Researcher: An arginine juts from a helix of this target, a cupin domain-containing protein from Actinomycetes, and a 76-residue minibinder lies against it.

The target sequence is MPGSVLRLSDSQSVEIRACTAEALELCSAWAPSGSPPPRHWHPRQSERFRVTGGELTVELDGARRVLTEGEEIDVPACTVHRMWNAGAVPATAAWTVRPPLRTTEMFRAVDAGLGPLRAVLLLARFRAEYRIGPVPRRRRTR

The starting binder is GLRVYLFKLSDDLVVVLVYDDDDDDFPLLVVFKYDGKKLKIYFFPGGYYYYYDRKKGEFYVYSKEEKKYYVFKFKR

A model of the two together, with the target as the first chain:
Amino acid sequence: MPGSVLRLSDSQSVEIRACTAEALELCSAWAPSGSPPPRHWHPRQSERFRVTGGELTVELDGARRVLTEGEEIDVPACTVHRMWNAGAVPATAAWTVRPPLRTTEMFRAVDAGLGPLRAVLLLARFRAEYRIGPVPRRRRTR
Amino acid sequence: GLRVYLFKLSDDLVVVLVYDDDDDDFPLLVVFKYDGKKLKIYFFPGGYYYYYDRKKGEFYVYSKEEKKYYVFKFKR
């Protein structure tokens, strides 16, 4: 639903702007003074972020950068990453997921509530979209 | 297809195994351990071996990625 804000964690929320067969377009917001979230990767999706306000800390394959307004980053499929706002002011970014797969369903399921056992069930359900742990050797880029 | 196995080893130690018949890279082992104050959760995605020692009341997980053993003790 347009205009709905979905909470992904205590510090990150998203709003869905558009979803086509090719791309999911989001606005993401991060509360200030956040801690690093768990590392993760996407087996079949790439992502692009463009910071629109504040600053965003990004860790990509262990390399850490801070992005400020106007800066962009691409996250290829099968690339371990995480993002958070370690700064003192709110951060925002435009976020594109290609292809969408069931990512909106996953975000809605997380927004509905996330306890420890439910987290395991969602990891199993959305294993095509979201993985934790290292990328297996056979999935790394050739 | 998705397969889920749950092993309650004690009142404060539960192990969940998740497999996908079509994705050998997915297997997930999760340990839920209650330490008397809060629930701790250990995720072992992919690449593991496990062993259950009923006699000693110990559950072992070897993480191939970390090249490291974890030992979870429980009351029989």

How do they meet?

Modeller: The binder's strands cover a greasy helical patch, target Pro116 to Ala124, while its aspartates pair with target Arg127, Arg131, Arg138 and Arg139. Residues numbered above 100 are always the target's, and mutations are always the binder's. All structures and outcomes here are computed, not measured.

Researcher: Taking that binder as the template, what about Leu2 to Ile, Asp20 to Ser and Glu65 to Leu?

Modeller: This candidate comes out far behind in the prediction, with no reliable pose. In the template, Leu2 rests on Ala124 and Arg127, and Glu65 on Pro134. Serine cannot keep Asp20's salt bridge to Arg127, one possible cause.

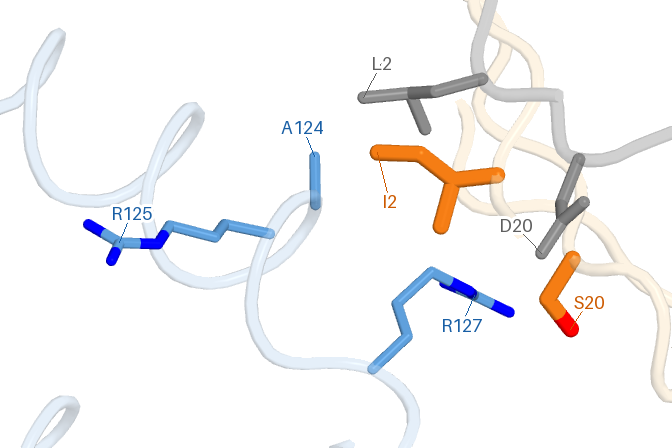
Leu2 to Ile and Asp20 to Ser near target Ala124 and Arg127, with old side chains gray, new ones orange and target residues blue. The close-ups each come from a single predicted structure, whose polar contacts are dashed; the text counts only contacts that most of the models share.

Researcher: And Leu2 to Phe with Pro45 to Gln?

Modeller: Binding is far less likely, by the model, and the placement is uncertain. Pro45 normally lies against Ile132 and Gly133. Glutamine may loosen that binder loop, or phenylalanine may crowd Ala124.

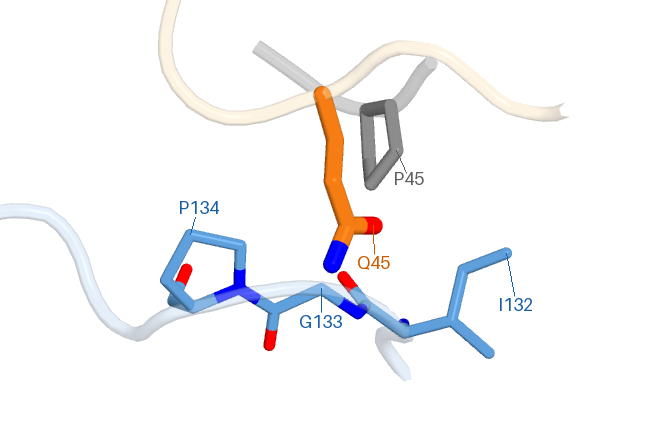
Pro45 to Gln, overlaid on the template's pose, near target Ile132, Gly133 and Pro134.

Researcher: How does Asp25 to Glu with Pro45 to Val fare?

Modeller: The pair is predicted to destabilize the complex greatly, leaving no dependable pose. Loop residue Asp25 bridges Arg138 and Arg139. Glutamate keeps the charge but may overreach, while valine lacks proline's backbone constraint.

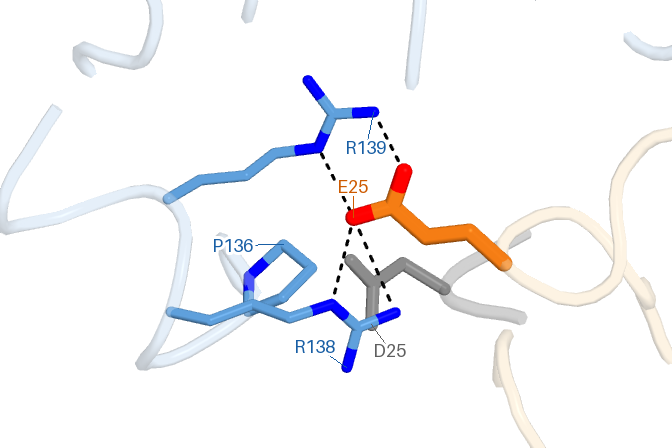
Asp25 to Glu near target Pro136, Arg138 and Arg139.

Researcher: What of Val18 to Ile, Leu39 to Ile and Pro45 to Asp?

Modeller: They fall far behind in the prediction, again without a settled pose. The template's Val18 grazes Val120 and Ala124, and Leu39 meets Pro116. Pro45 looks important, though none of its replacements comes alone.

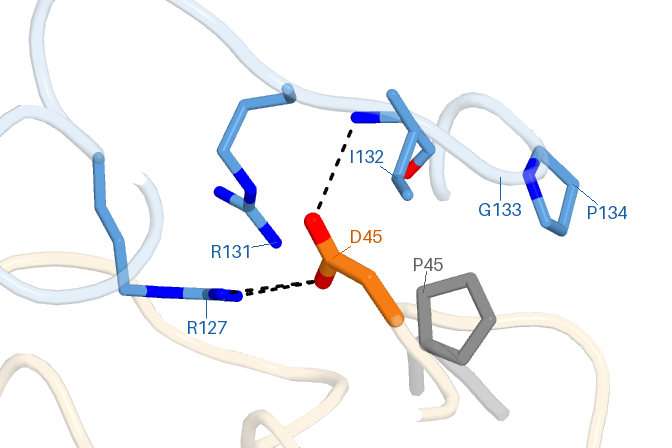
Pro45 to Asp near target Arg131, Ile132 and Gly133.

Researcher: Suppose we take Arg3 to Lys and Asp24 to Pro.

Modeller: That candidate is more likely to bind, by the model, and becomes the template. Position 3, on the first strand, has no lasting target contact either way. Pro24 just brushes Arg138, and Val18 now settles against Ala124. Proline may stiffen the loop between Asp23 and Asp25.

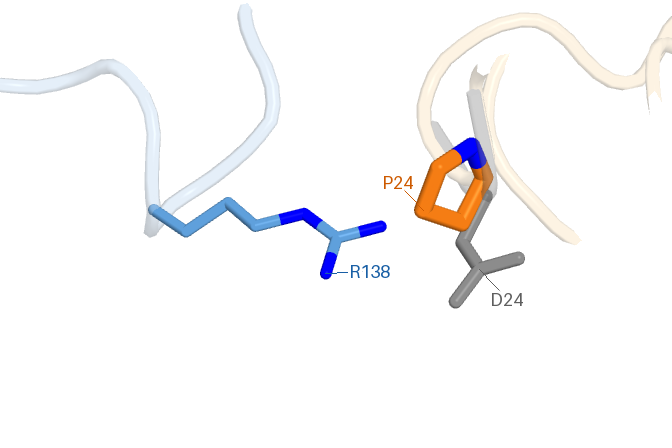
Asp24 to Pro near target Arg138.

Researcher: What about Val14 to Leu, Tyr48 to Phe and Val71 to Ile?

Modeller: These are predicted to stabilize the complex, and all carry into the template. None of these strand positions holds a target contact before or after, so the contacts leave the gain unexplained.

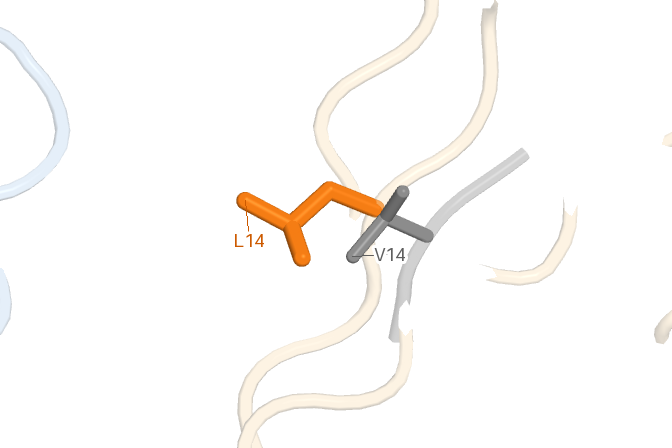
Val14 to Leu, with no target residue close enough to draw.

Researcher: And Pro27 to Asp with Phe43 to Met?

Modeller: This one comes out ahead in the prediction and is the new template. Strand position 27 stays off the target. Phe43 touches Val120 and Ile132, whereas Met43 keeps only Ile132. Flexible methionine may fit more comfortably, or the added negative charge may suit this arginine-rich site.

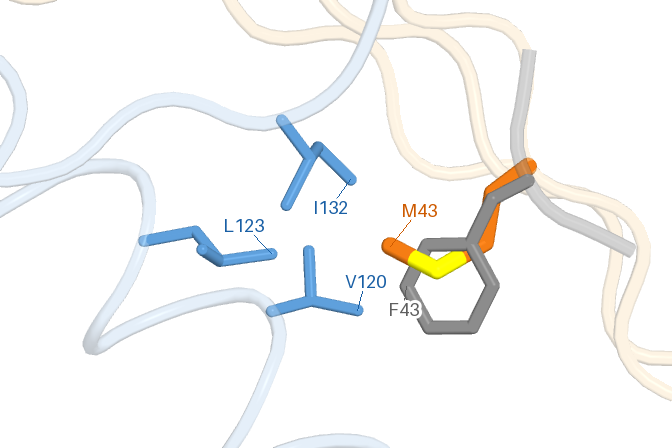
Phe43 to Met near target Val120, Leu123 and Ile132.

Researcher: What happens with Leu2 to Tyr and Phe26 to Tyr?

Modeller: The model makes binding far less likely. Tyr2 adds Arg125 to its contacts, while Tyr26, on the third strand, leaves Arg127 for Pro136 and target Trp41, keeping Arg131. Salt bridges reshuffle: Asp20 gains Arg131, Asp23 trades Arg131 and Arg139 for Arg138, and Asp25 loses Arg139. The larger side chains seem to shift the binder.

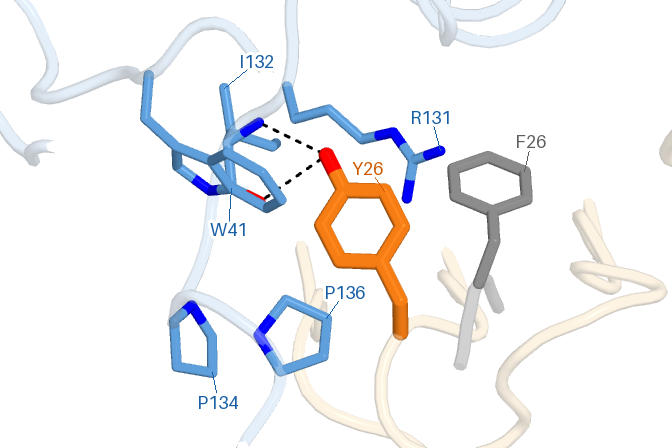
Phe26 to Tyr, with the old binder overlaid on the new pose, near target Trp41, Arg131 and Pro136.

Researcher: And Pro24 to Met, Asp25 to Glu and Leu28 to Trp?

Modeller: A large destabilization is predicted. Met24 loses touch with Arg138, and Glu25 still lies on Pro136 and Arg138 but forms neither salt bridge. Trp28 reaches beyond Leu123 to Ala124, which Val18 loses. Charge alone seems insufficient at position 25, although the other mutations may disturb its placement.

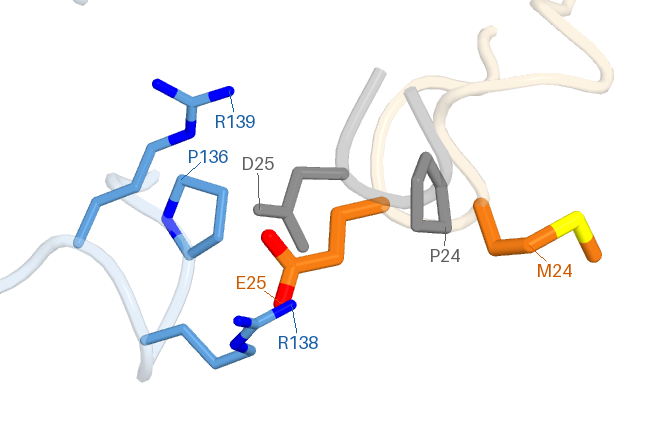
Asp25 to Glu and Pro24 to Met near target Pro136, Arg138 and Arg139.

Researcher: How about Leu2 to Ser with Leu39 to Val?

Modeller: It comes out behind in the prediction. Ser2 keeps Arg127 but gives up Ala124, and Val39, on the fourth strand, no longer reaches Pro116. Both shorter side chains probably leave nonpolar surface uncovered.

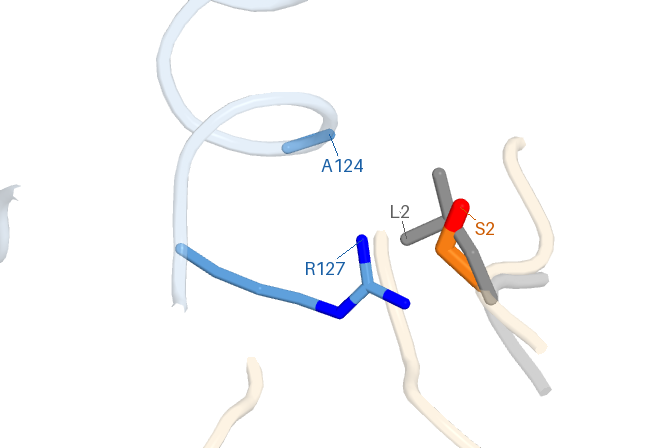
Leu2 to Ser near target Ala124 and Arg127.

Researcher: What about Leu2 to Asp and Asp23 to Trp?

Modeller: This candidate is far less likely to bind, by the model, and has no trustworthy pose. Tryptophan cannot replace Asp23's salt bridges to Arg131 and Arg139, and a charge may sit poorly against Ala124.

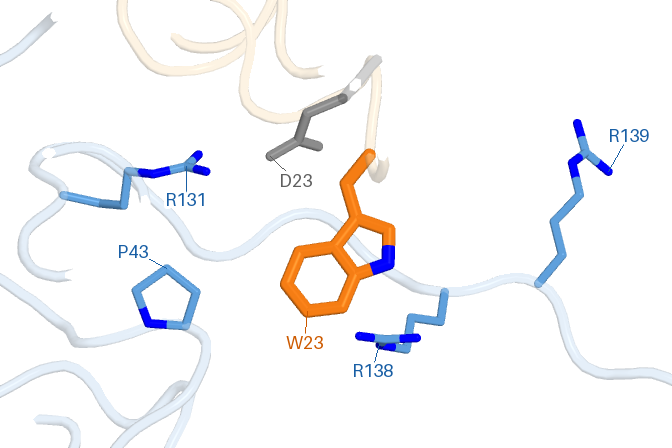
Asp23 to Trp near target Arg131, Arg138 and Arg139.

Researcher: And Leu2 to Ala with Glu65 to Ala?

Modeller: The prediction is about level, so the template stays. Ala2 only skims Ala124 and Arg127, while Ala65 still meets Pro134 from its loop. Apparently neither leucine's bulk nor glutamate's charge is essential here.

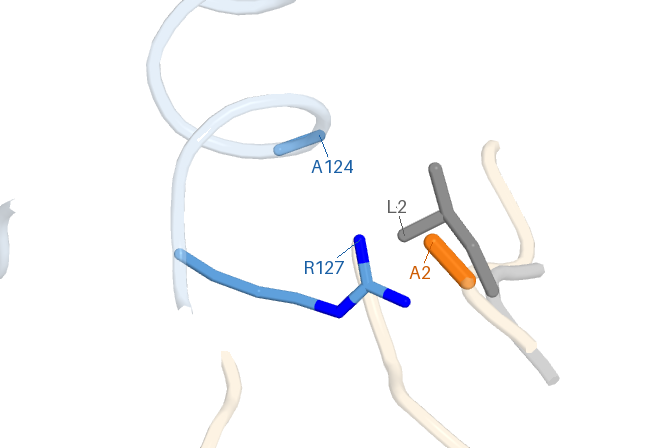
Leu2 to Ala near target Ala124 and Arg127.

Researcher: How do Leu39 to Phe and Gly46 to Pro do?

Modeller: They are predicted to destabilize the complex severely. Phe39 loses Pro116, and Pro46 only grazes Ile132 as well as the Pro134 that glycine brushes. Val18 also leaves Ala124, and Phe32 leaves Val120. A bulky ring or a constrained loop may unseat the strands.

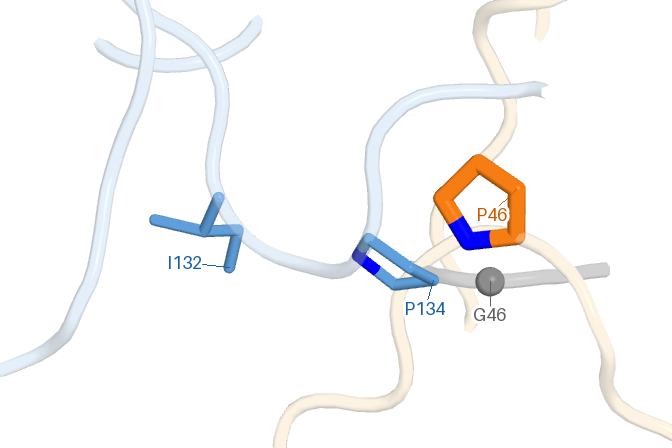
Gly46 to Pro near target Ile132 and Pro134.

Researcher: What of Asp23 to Gly with Phe26 to Tyr?

Modeller: That lands far behind in the prediction. Gly23 forfeits both salt bridges, a plausible cause. Tyr26 keeps Arg127 and Arg131, but binder Leu28 slips off Leu123.

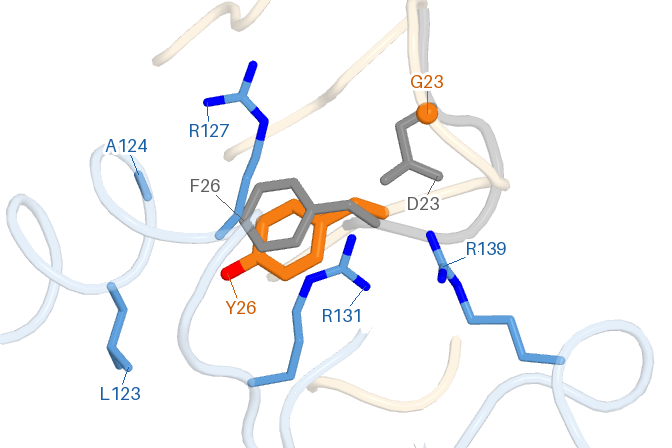
Phe26 to Tyr and Asp23 to Gly near target Leu123, Arg127, Arg131 and Arg139.

Researcher: And Asp23 to Asn with Phe32 to Tyr?

Modeller: By the model, binding becomes much less likely. Neutral Asn23 swaps both salt bridges for a hydrogen bond to Arg139, and Asp25 picks up Arg131 while packing less on Arg138. Tyr32, on the third strand, hydrogen-bonds to Pro116's backbone but loses Val120, as Val18 loses Ala124. The new bonds apparently cannot repay the lost charge and packing.

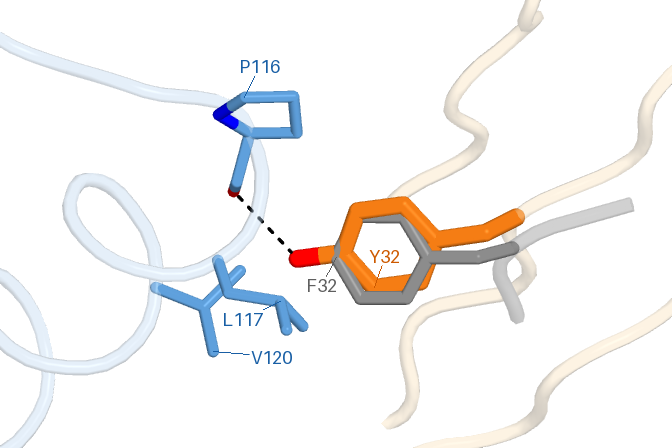
Phe32 to Tyr near target Pro116, Leu117 and Val120.

Researcher: What about Phe26 to Tyr, Glu65 to Lys and Tyr69 to Phe?

Modeller: This candidate finishes behind in the prediction. Positions 26 and 65 keep their partners, and strand position 69 stays off the target, but Leu28 again loses Leu123. The new hydroxyl may nudge that strand, or nearby arginines may repel lysine.

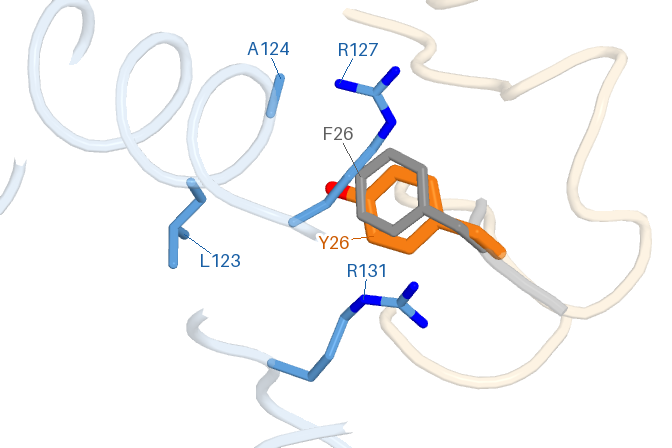
Phe26 to Tyr near target Leu123, Arg127 and Arg131.

Researcher: And Leu2 to Met with Asp20 to Pro?

Modeller: The complex is predicted to be strongly destabilized. Met2 keeps only Ala124. Pro20 touches Arg127 but cannot pair with its charge, and binder Asp22 takes over the salt bridge. That seems a poor substitute, and proline may also distort the second strand.

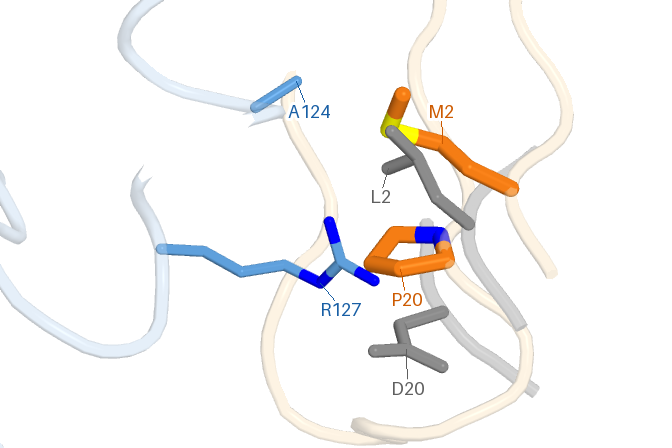
Leu2 to Met and Asp20 to Pro near target Ala124 and Arg127.

Researcher: How about Asp25 to Lys, Phe26 to Tyr and Met43 to Phe?

Modeller: It comes out far behind in the prediction, with no convincing pose. Lysine puts positive charge where aspartate pairs with Arg138 and Arg139. Repulsion is plausible, though the changes beside Arg131 and Ile132 may contribute.

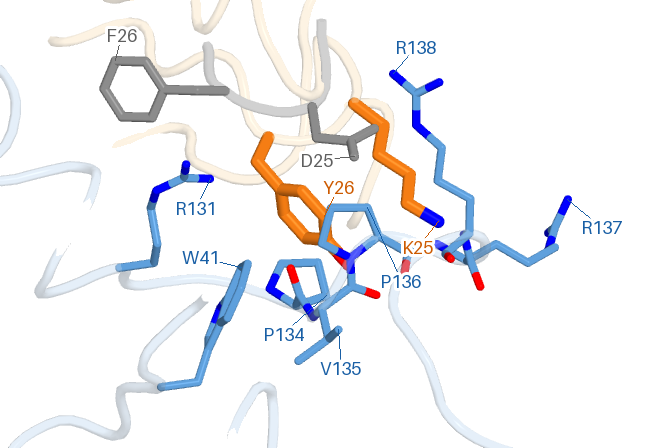
Phe26 to Tyr and Asp25 to Lys, overlaid on the template's pose, near target Arg131, Pro136 and Arg138.

Researcher: Which design is best overall?

Modeller: The template carrying Arg3 to Lys, Val14 to Leu, Asp24 to Pro, Pro27 to Asp, Phe43 to Met, Tyr48 to Phe and Val71 to Ile. It is far more likely to bind than the start, by the model, with a confidently predicted interface.

Its sequence is GLKVYLFKLSDDLLVVLVYDDDDPDFDLLVVFKYDGKKLKIYMFPGGFYYYYDRKKGEFYVYSKEEKKYYIFKFKR

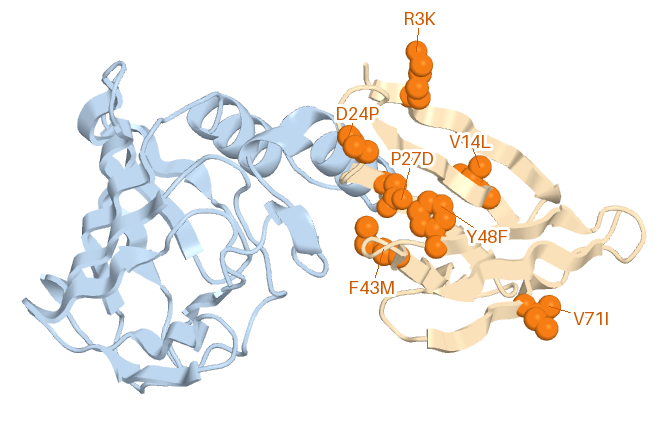
The final complex, with the target pale blue, the binder pale orange and changed side chains as orange spheres.

Researcher: So what does this target want?

Modeller: The predictions favor aspartates at binder positions 20, 23 and 25, facing the target's arginines, with Phe26 against Arg127 and Arg131. They favor nonpolar cover for the helix from Val18, Leu28, Val30, Phe32, Leu39 and Ile41, and Met43 and Pro45 against Ile132. Pro24 may steady the acidic loop, while positions 2 and 65 tolerate alanine.

Since mutations come in groups, individual blame remains an inference. Still, the predictions argue against removing or reversing those negative charges, lengthening Asp25, replacing Pro45 or Leu39, and putting tyrosine at 26 or 32.